Biochemist: Which surface of the target does the binder cover?

Structural biologist: The target is a DUF177 domain-containing protein from Propionibacteriaceae, possibly just one domain of it. The two-helix minibinder covers several strands, a helix and neighbouring loops, where hydrophobic patches lie among many acidic side chains. Both the complexes and the binding outcomes are computed, not measured.

Biochemist: The target sequence is MNARNLDLRDPWVVSVHRLLHGSGEQVALTESLPAPEGLGSPVLGVPEEAPVDLRIRLESVSEGILASGTVSAELVGQCSRCLAYITDRVVSDIQELYFHPGRGAGDEEDLLIVDDHIDLTRPVRDAIIVDLPFSPLCREDCLGLCPSCGADLNDDPDHDHGQAIDPRWAKLAEGIDLAGGDPDN

The binder starts as NRRREEEELFREYLEYKEMKKELLREVMETEDPEEHAELKEMAKEIMHMILKILREREKLRRRQ

The first variant changes K to E at position 40 and R to M at position 55. What do the original residues touch?

Structural biologist: Both are in binder helix 2. K40 hydrogen-bonds to the backbone of target L132, while R55 pairs with target E59, hydrogen-bonds to target S68 and lies near the like-charged target R57. Predicted binding is weaker, and the complex cannot be modelled reliably. Neither replacement can donate side-chain hydrogen bonds, which may matter, but their effects cannot be separated.

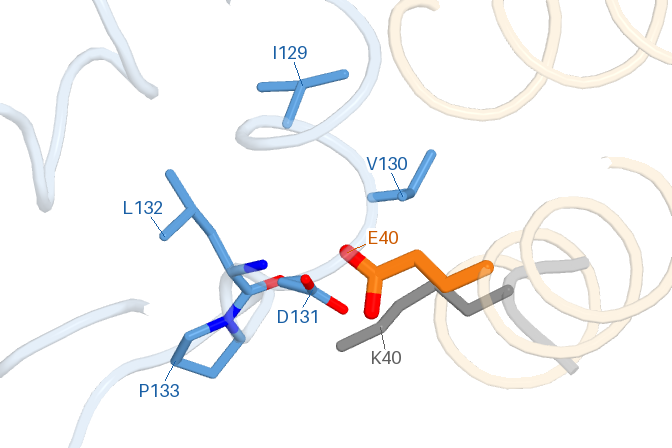
K to E at binder position 40, with the old side chain gray, the new one orange and target residues I129 to P133 blue. The close-ups each come from a single predicted structure, whose polar contacts are dashed; the text follows the consensus of the predictions, so the two can differ.

Biochemist: What about P to M at position 33?

Structural biologist: P33, early in helix 2, rests against target F134. The substitution is predicted to be tolerated, with no clear gain, so the template stays. Methionine meets the same ring, suggesting that either nonpolar side chain serves.

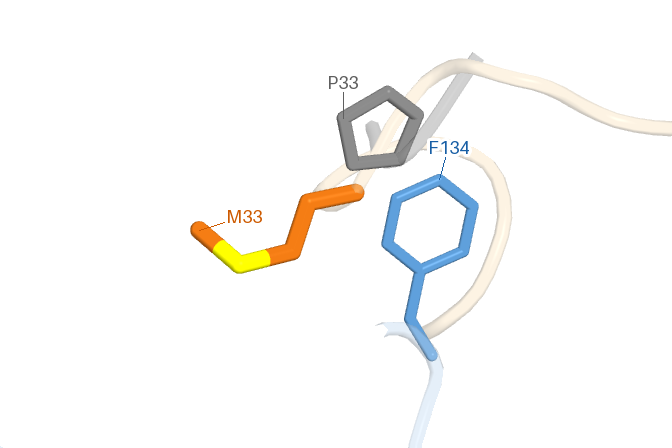
P to M at binder position 33, beside target F134.

Biochemist: And F to Y at position 10?

Structural biologist: F10, in helix 1, contacts target E63 and F99. Predicted binding is essentially unchanged, and phenylalanine stays. Tyrosine keeps the same partners, so the ring probably does the work and the hydroxyl adds little.

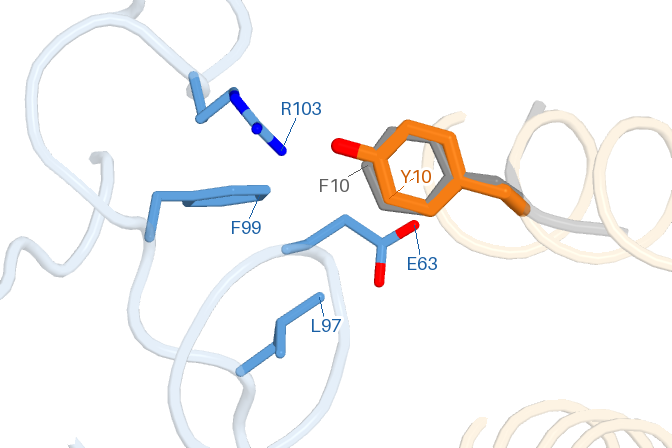
F to Y at binder position 10, with target E63, L97, F99 and R103.

Biochemist: Suppose we change K to L at position 21 and R to I at position 55.

Structural biologist: K21, in helix 1, forms a salt bridge with target D107 and lies against target E109; R55 has its polar links to target E59 and S68. Together the substitutions are predicted to be damaging. L21 still touches E109 but cannot pair with D107, and I55 finds no consistent partner. Losing either charge could be responsible.

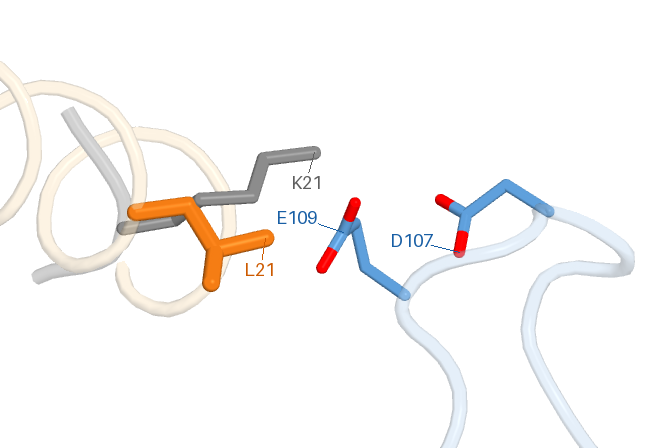
K to L at binder position 21, near target D107 and E109.

Biochemist: How does K to Q at position 40 fare?

Structural biologist: This replaces the lysine bonded to the backbone of target L132. Predicted binding is stronger, and the variant becomes the template. Q40 hydrogen-bonds to the backbone of target I129, V130 and L132, while binder A43 settles against V130. A neutral amide probably suits the exposed backbone where the target helix ends. It can donate hydrogen bonds, unlike the glutamate tried earlier.

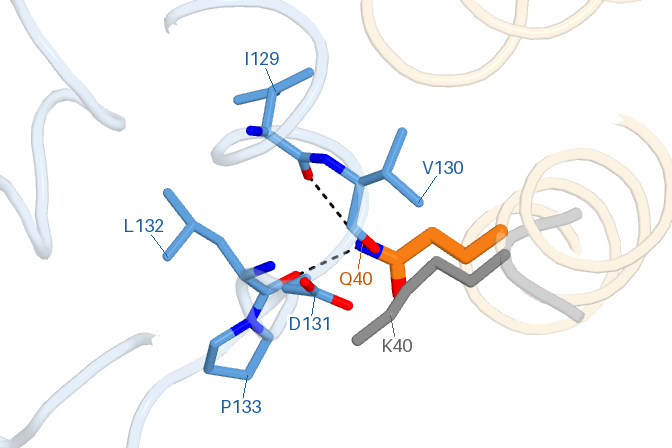
K to Q at binder position 40, alongside target residues I129 to P133.

Biochemist: What happens with Y to N at position 13?

Structural biologist: In the template, Y13 of helix 1 lies against target L97. This substitution is predicted to be severely damaging, and no dependable binding arrangement emerges. Asparagine is presumably too small and polar to cover that hydrophobic spot.

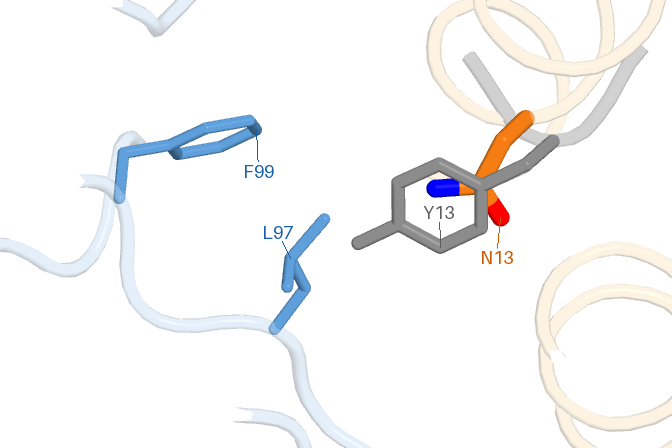
Y to N at binder position 13, with target L97 and F99.

Biochemist: And E to T at position 58?

Structural biologist: E58, late in helix 2, sits close to target E59, another negative charge. Predicted binding is weaker with threonine, which only grazes E59. Relieving repulsion ought to help, so the contacts don't explain this. Threonine's poorer fit in helices is one possibility.

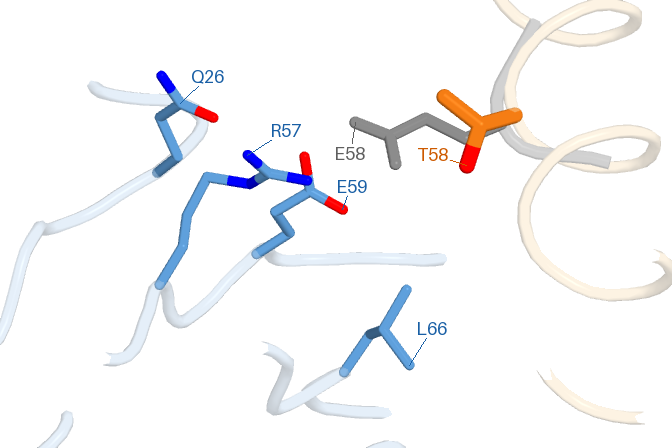
E to T at binder position 58, with target Q26, R57, E59 and L66.

Biochemist: What does K to E at position 17 do?

Structural biologist: K17, in helix 1, forms a salt bridge with target D110. The reversal is predicted to be damaging. E17 ends up near target E96, likely swapping attraction for repulsion. Binder K21 picks up D110 and binder R25 pairs with target E109, but apparently neither compensates.

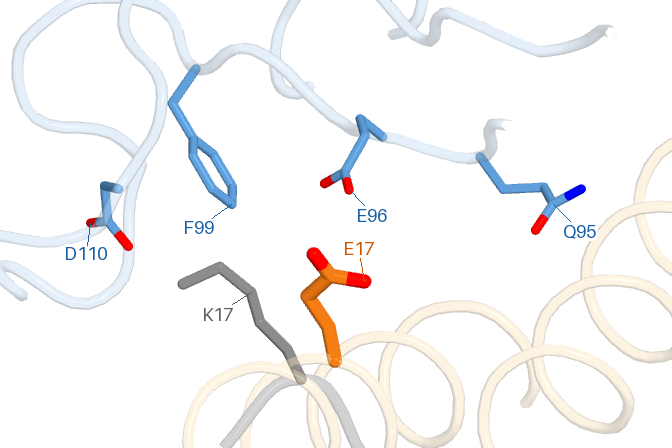
K to E at binder position 17, among target Q95, E96, F99 and D110.

Biochemist: And the opposite, E to K at position 18?

Structural biologist: Binder E18 lies near the like-charged target D107. Lysine is predicted to be tolerated, without enough benefit to replace the template. It makes no lasting contact, and a backbone hydrogen bond between binder M47 and target Q95 disappears. A positive charge seems to offer little without a partner.

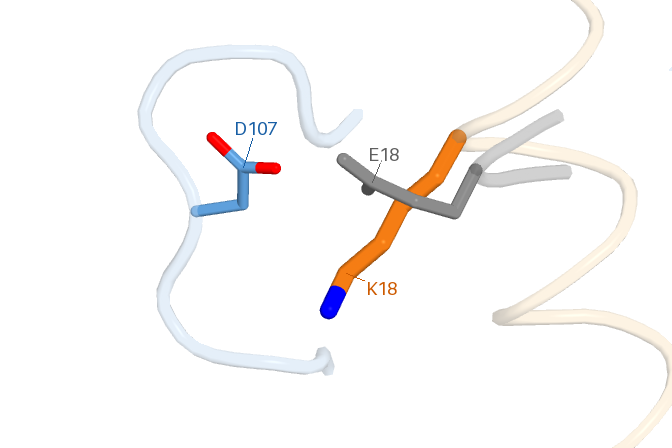
E to K at binder position 18, near target D107.

Biochemist: What about L to H at position 54?

Structural biologist: L54, in helix 2, sits against L66 on a target strand. The substitution is predicted to be advantageous, so H54 joins Q40 in the template. Histidine keeps the L66 contact. Elsewhere, binder K17 reaches target F99, binder L24 reaches target V130 and binder R61 pairs with target E59, while the A43 contact and the M47 hydrogen bond are lost. The benefit may come from a small shift in how the whole binder sits.

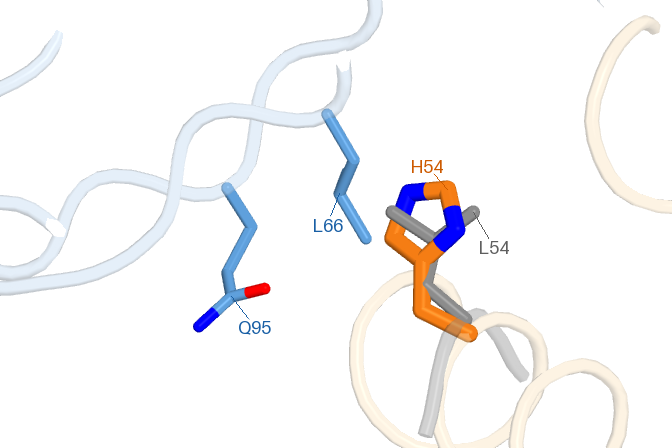
L to H at binder position 54, with target L66 and Q95.

Biochemist: Take L to M at position 14 together with K to M at position 21.

Structural biologist: L14, in helix 1, only brushes target F99 and A105; K21 pairs with target D107 and touches E109. Predicted binding is much weaker. M14 makes fuller contact with its neighbours, M21 retains E109 and binder A43 regains target V130, but the D107 salt bridge goes, as does binder K17's contact with F99. Both variants that remove the charge at 21 fare worse, which is suggestive, though neither isolates it.

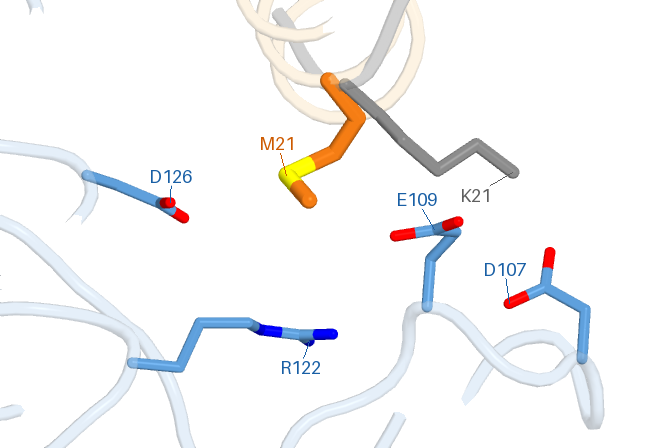
K to M at binder position 21, with target D107, E109, R122 and D126.

Biochemist: What about Y to V at position 13?

Structural biologist: Again this removes the ring covering target L97. Predicted binding is far weaker, with no convincing model of the complex. Valine is hydrophobic, so that property alone seems insufficient; it may lack the reach.

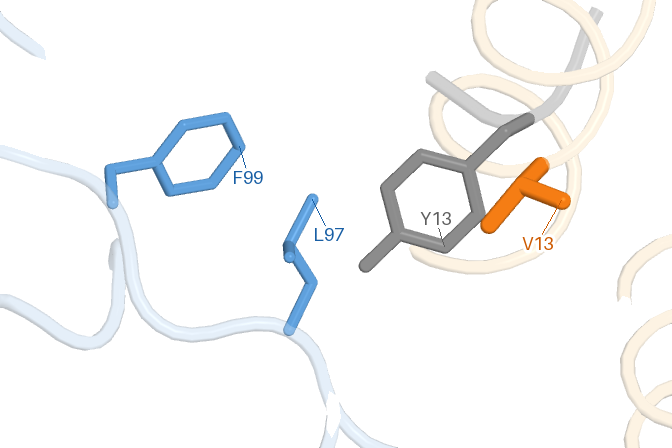
Y to V at binder position 13, facing target L97 and F99.

Biochemist: And Y to L at position 13, with K to A at position 44?

Structural biologist: Y13 contacts target L97, while K44, in helix 2, touches target V130 and pairs with target D131. The combination is predicted to be very damaging, and the binder's placement becomes uncertain. Either substitution could contribute, but the result fits a need for tyrosine's broad ring at 13.

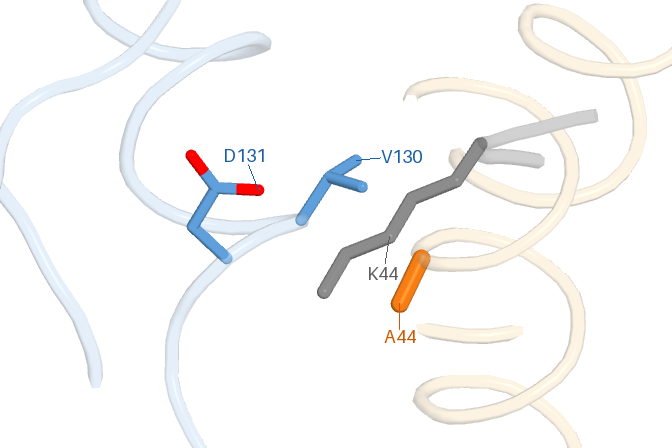
K to A at binder position 44, beside target V130 and D131.

Biochemist: How about R to Y at position 61?

Structural biologist: Binder R61, near the end of helix 2, forms a salt bridge with target E59 and leans on target V61. Tyrosine makes predicted binding much weaker and leaves no trustworthy complex. The lost charge pairing is a likely cause, though a rigid ring may also fit badly.

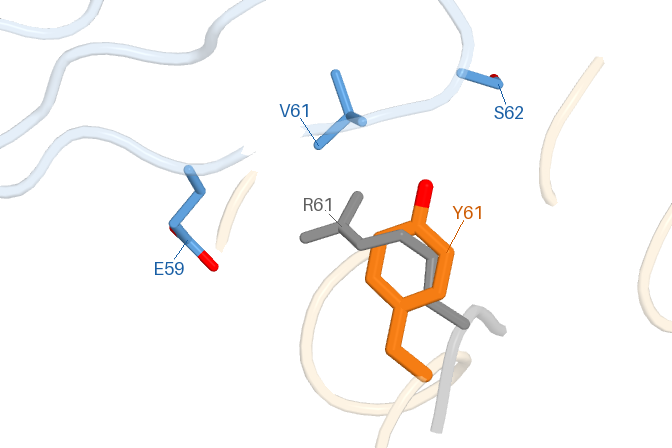
R to Y at binder position 61, with target E59, V61 and S62.

Biochemist: And R to Y at position 57?

Structural biologist: Binder R57, a turn earlier, pairs with E63 in a target loop. This too is predicted to be severely damaging, with no reliable placement. That acidic edge of the target appears to favor long, positive side chains.

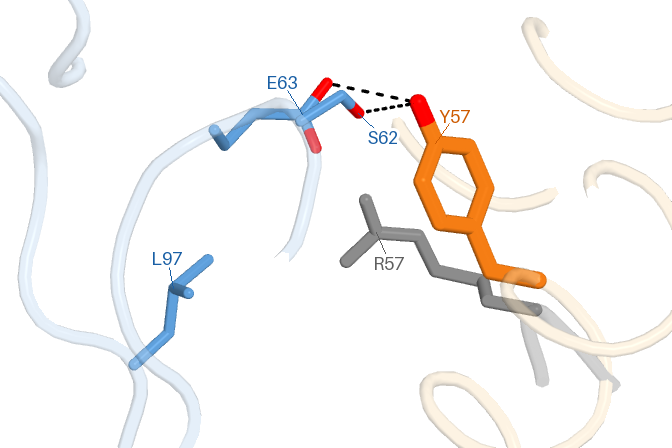
R to Y at binder position 57, near target S62, E63 and L97.

Biochemist: What happens with I to Y at position 50?

Structural biologist: I50, in helix 2, makes only glancing contact with target Q95. Predicted binding is far weaker. Y50 and binder H54 both press against Q95, and binder Y13 hydrogen-bonds to the backbone of target L97, while binder K44 leaves target V130. The contacts don't readily explain so large a loss; the bulky ring may disturb how the helices sit.

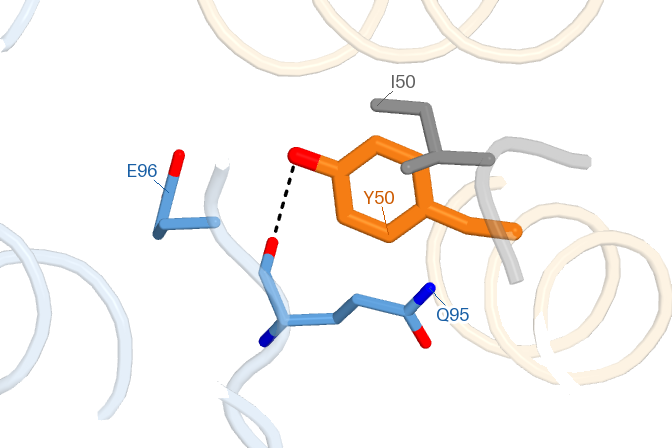
I to Y at binder position 50, with target Q95 and E96.

Biochemist: And L to F at position 51?

Structural biologist: Binder L51 also meets target Q95. Phenylalanine is predicted to be tolerated but no better, so leucine stays. The contact persists, suggesting room for a ring but little reward.

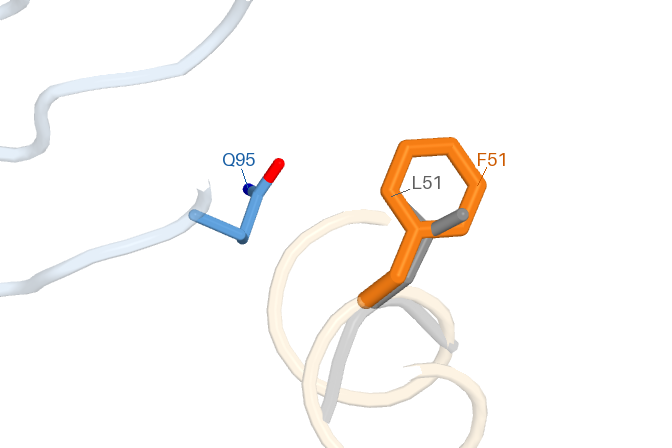
L to F at binder position 51, against target Q95.

Biochemist: What about K to R at position 21 with A to H at position 43?

Structural biologist: K21 pairs with target D107 and touches E109, while A43, in helix 2, just skims target V130. The pair is predicted to be advantageous and enters the template. R21 keeps lysine's partners, and H43 rests against V130. Binder V27 also reaches V130, binder K20 hydrogen-bonds to the backbone of target Q95, and binder M47 meets target D93. Meanwhile binder K44 loses V130 and D131, and binder L51 loses Q95. Retaining the charge while covering V130 better may explain the gain, but neither substitution can be credited alone.

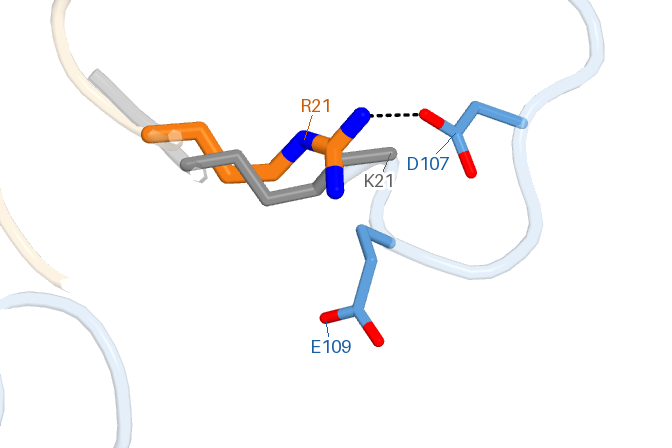
K to R at binder position 21, with target D107 and E109.

Biochemist: Which design is best overall?

Structural biologist: That one, carrying R21, Q40, H43 and H54. Its interface is modelled with confidence, and predicted binding is much stronger than at the start. Its sequence is NRRREEEELFREYLEYKEMKRELLREVMETEDPEEHAELQEMHKEIMHMILKIHREREKLRRRQ

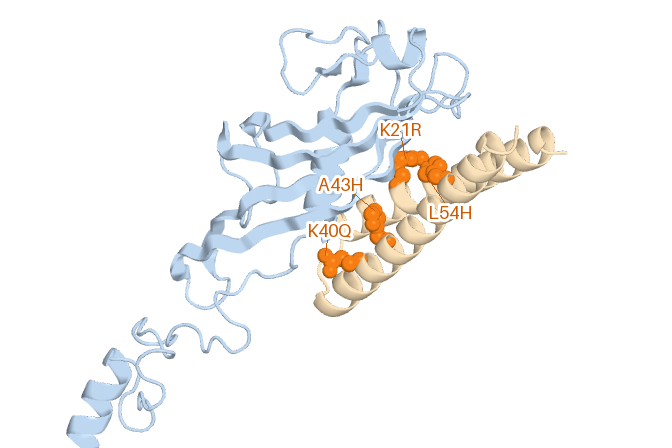
The final complex, with the target pale blue, the binder pale orange and side chains that differ from the start as orange spheres.

Biochemist: So what does this target want from a binder?

Structural biologist: The predictions favor tyrosine at binder position 13 over target L97, an aromatic ring at 10 beside target F99, and histidine at 54 against target L66. They favor positive side chains at 17, 57 and 61, and probably 21, facing target D110, E63, E59 and D107 respectively. At 40 they prefer glutamine, bonding to the target backbone, with nearby V130 covered by binder L24, V27 and H43. Positions 18, 33 and 51 accept the alternatives tried. The predictions argue against shrinking 13, reversing the charge at 17, putting tyrosine at 50, 57 or 61, or using threonine at 58.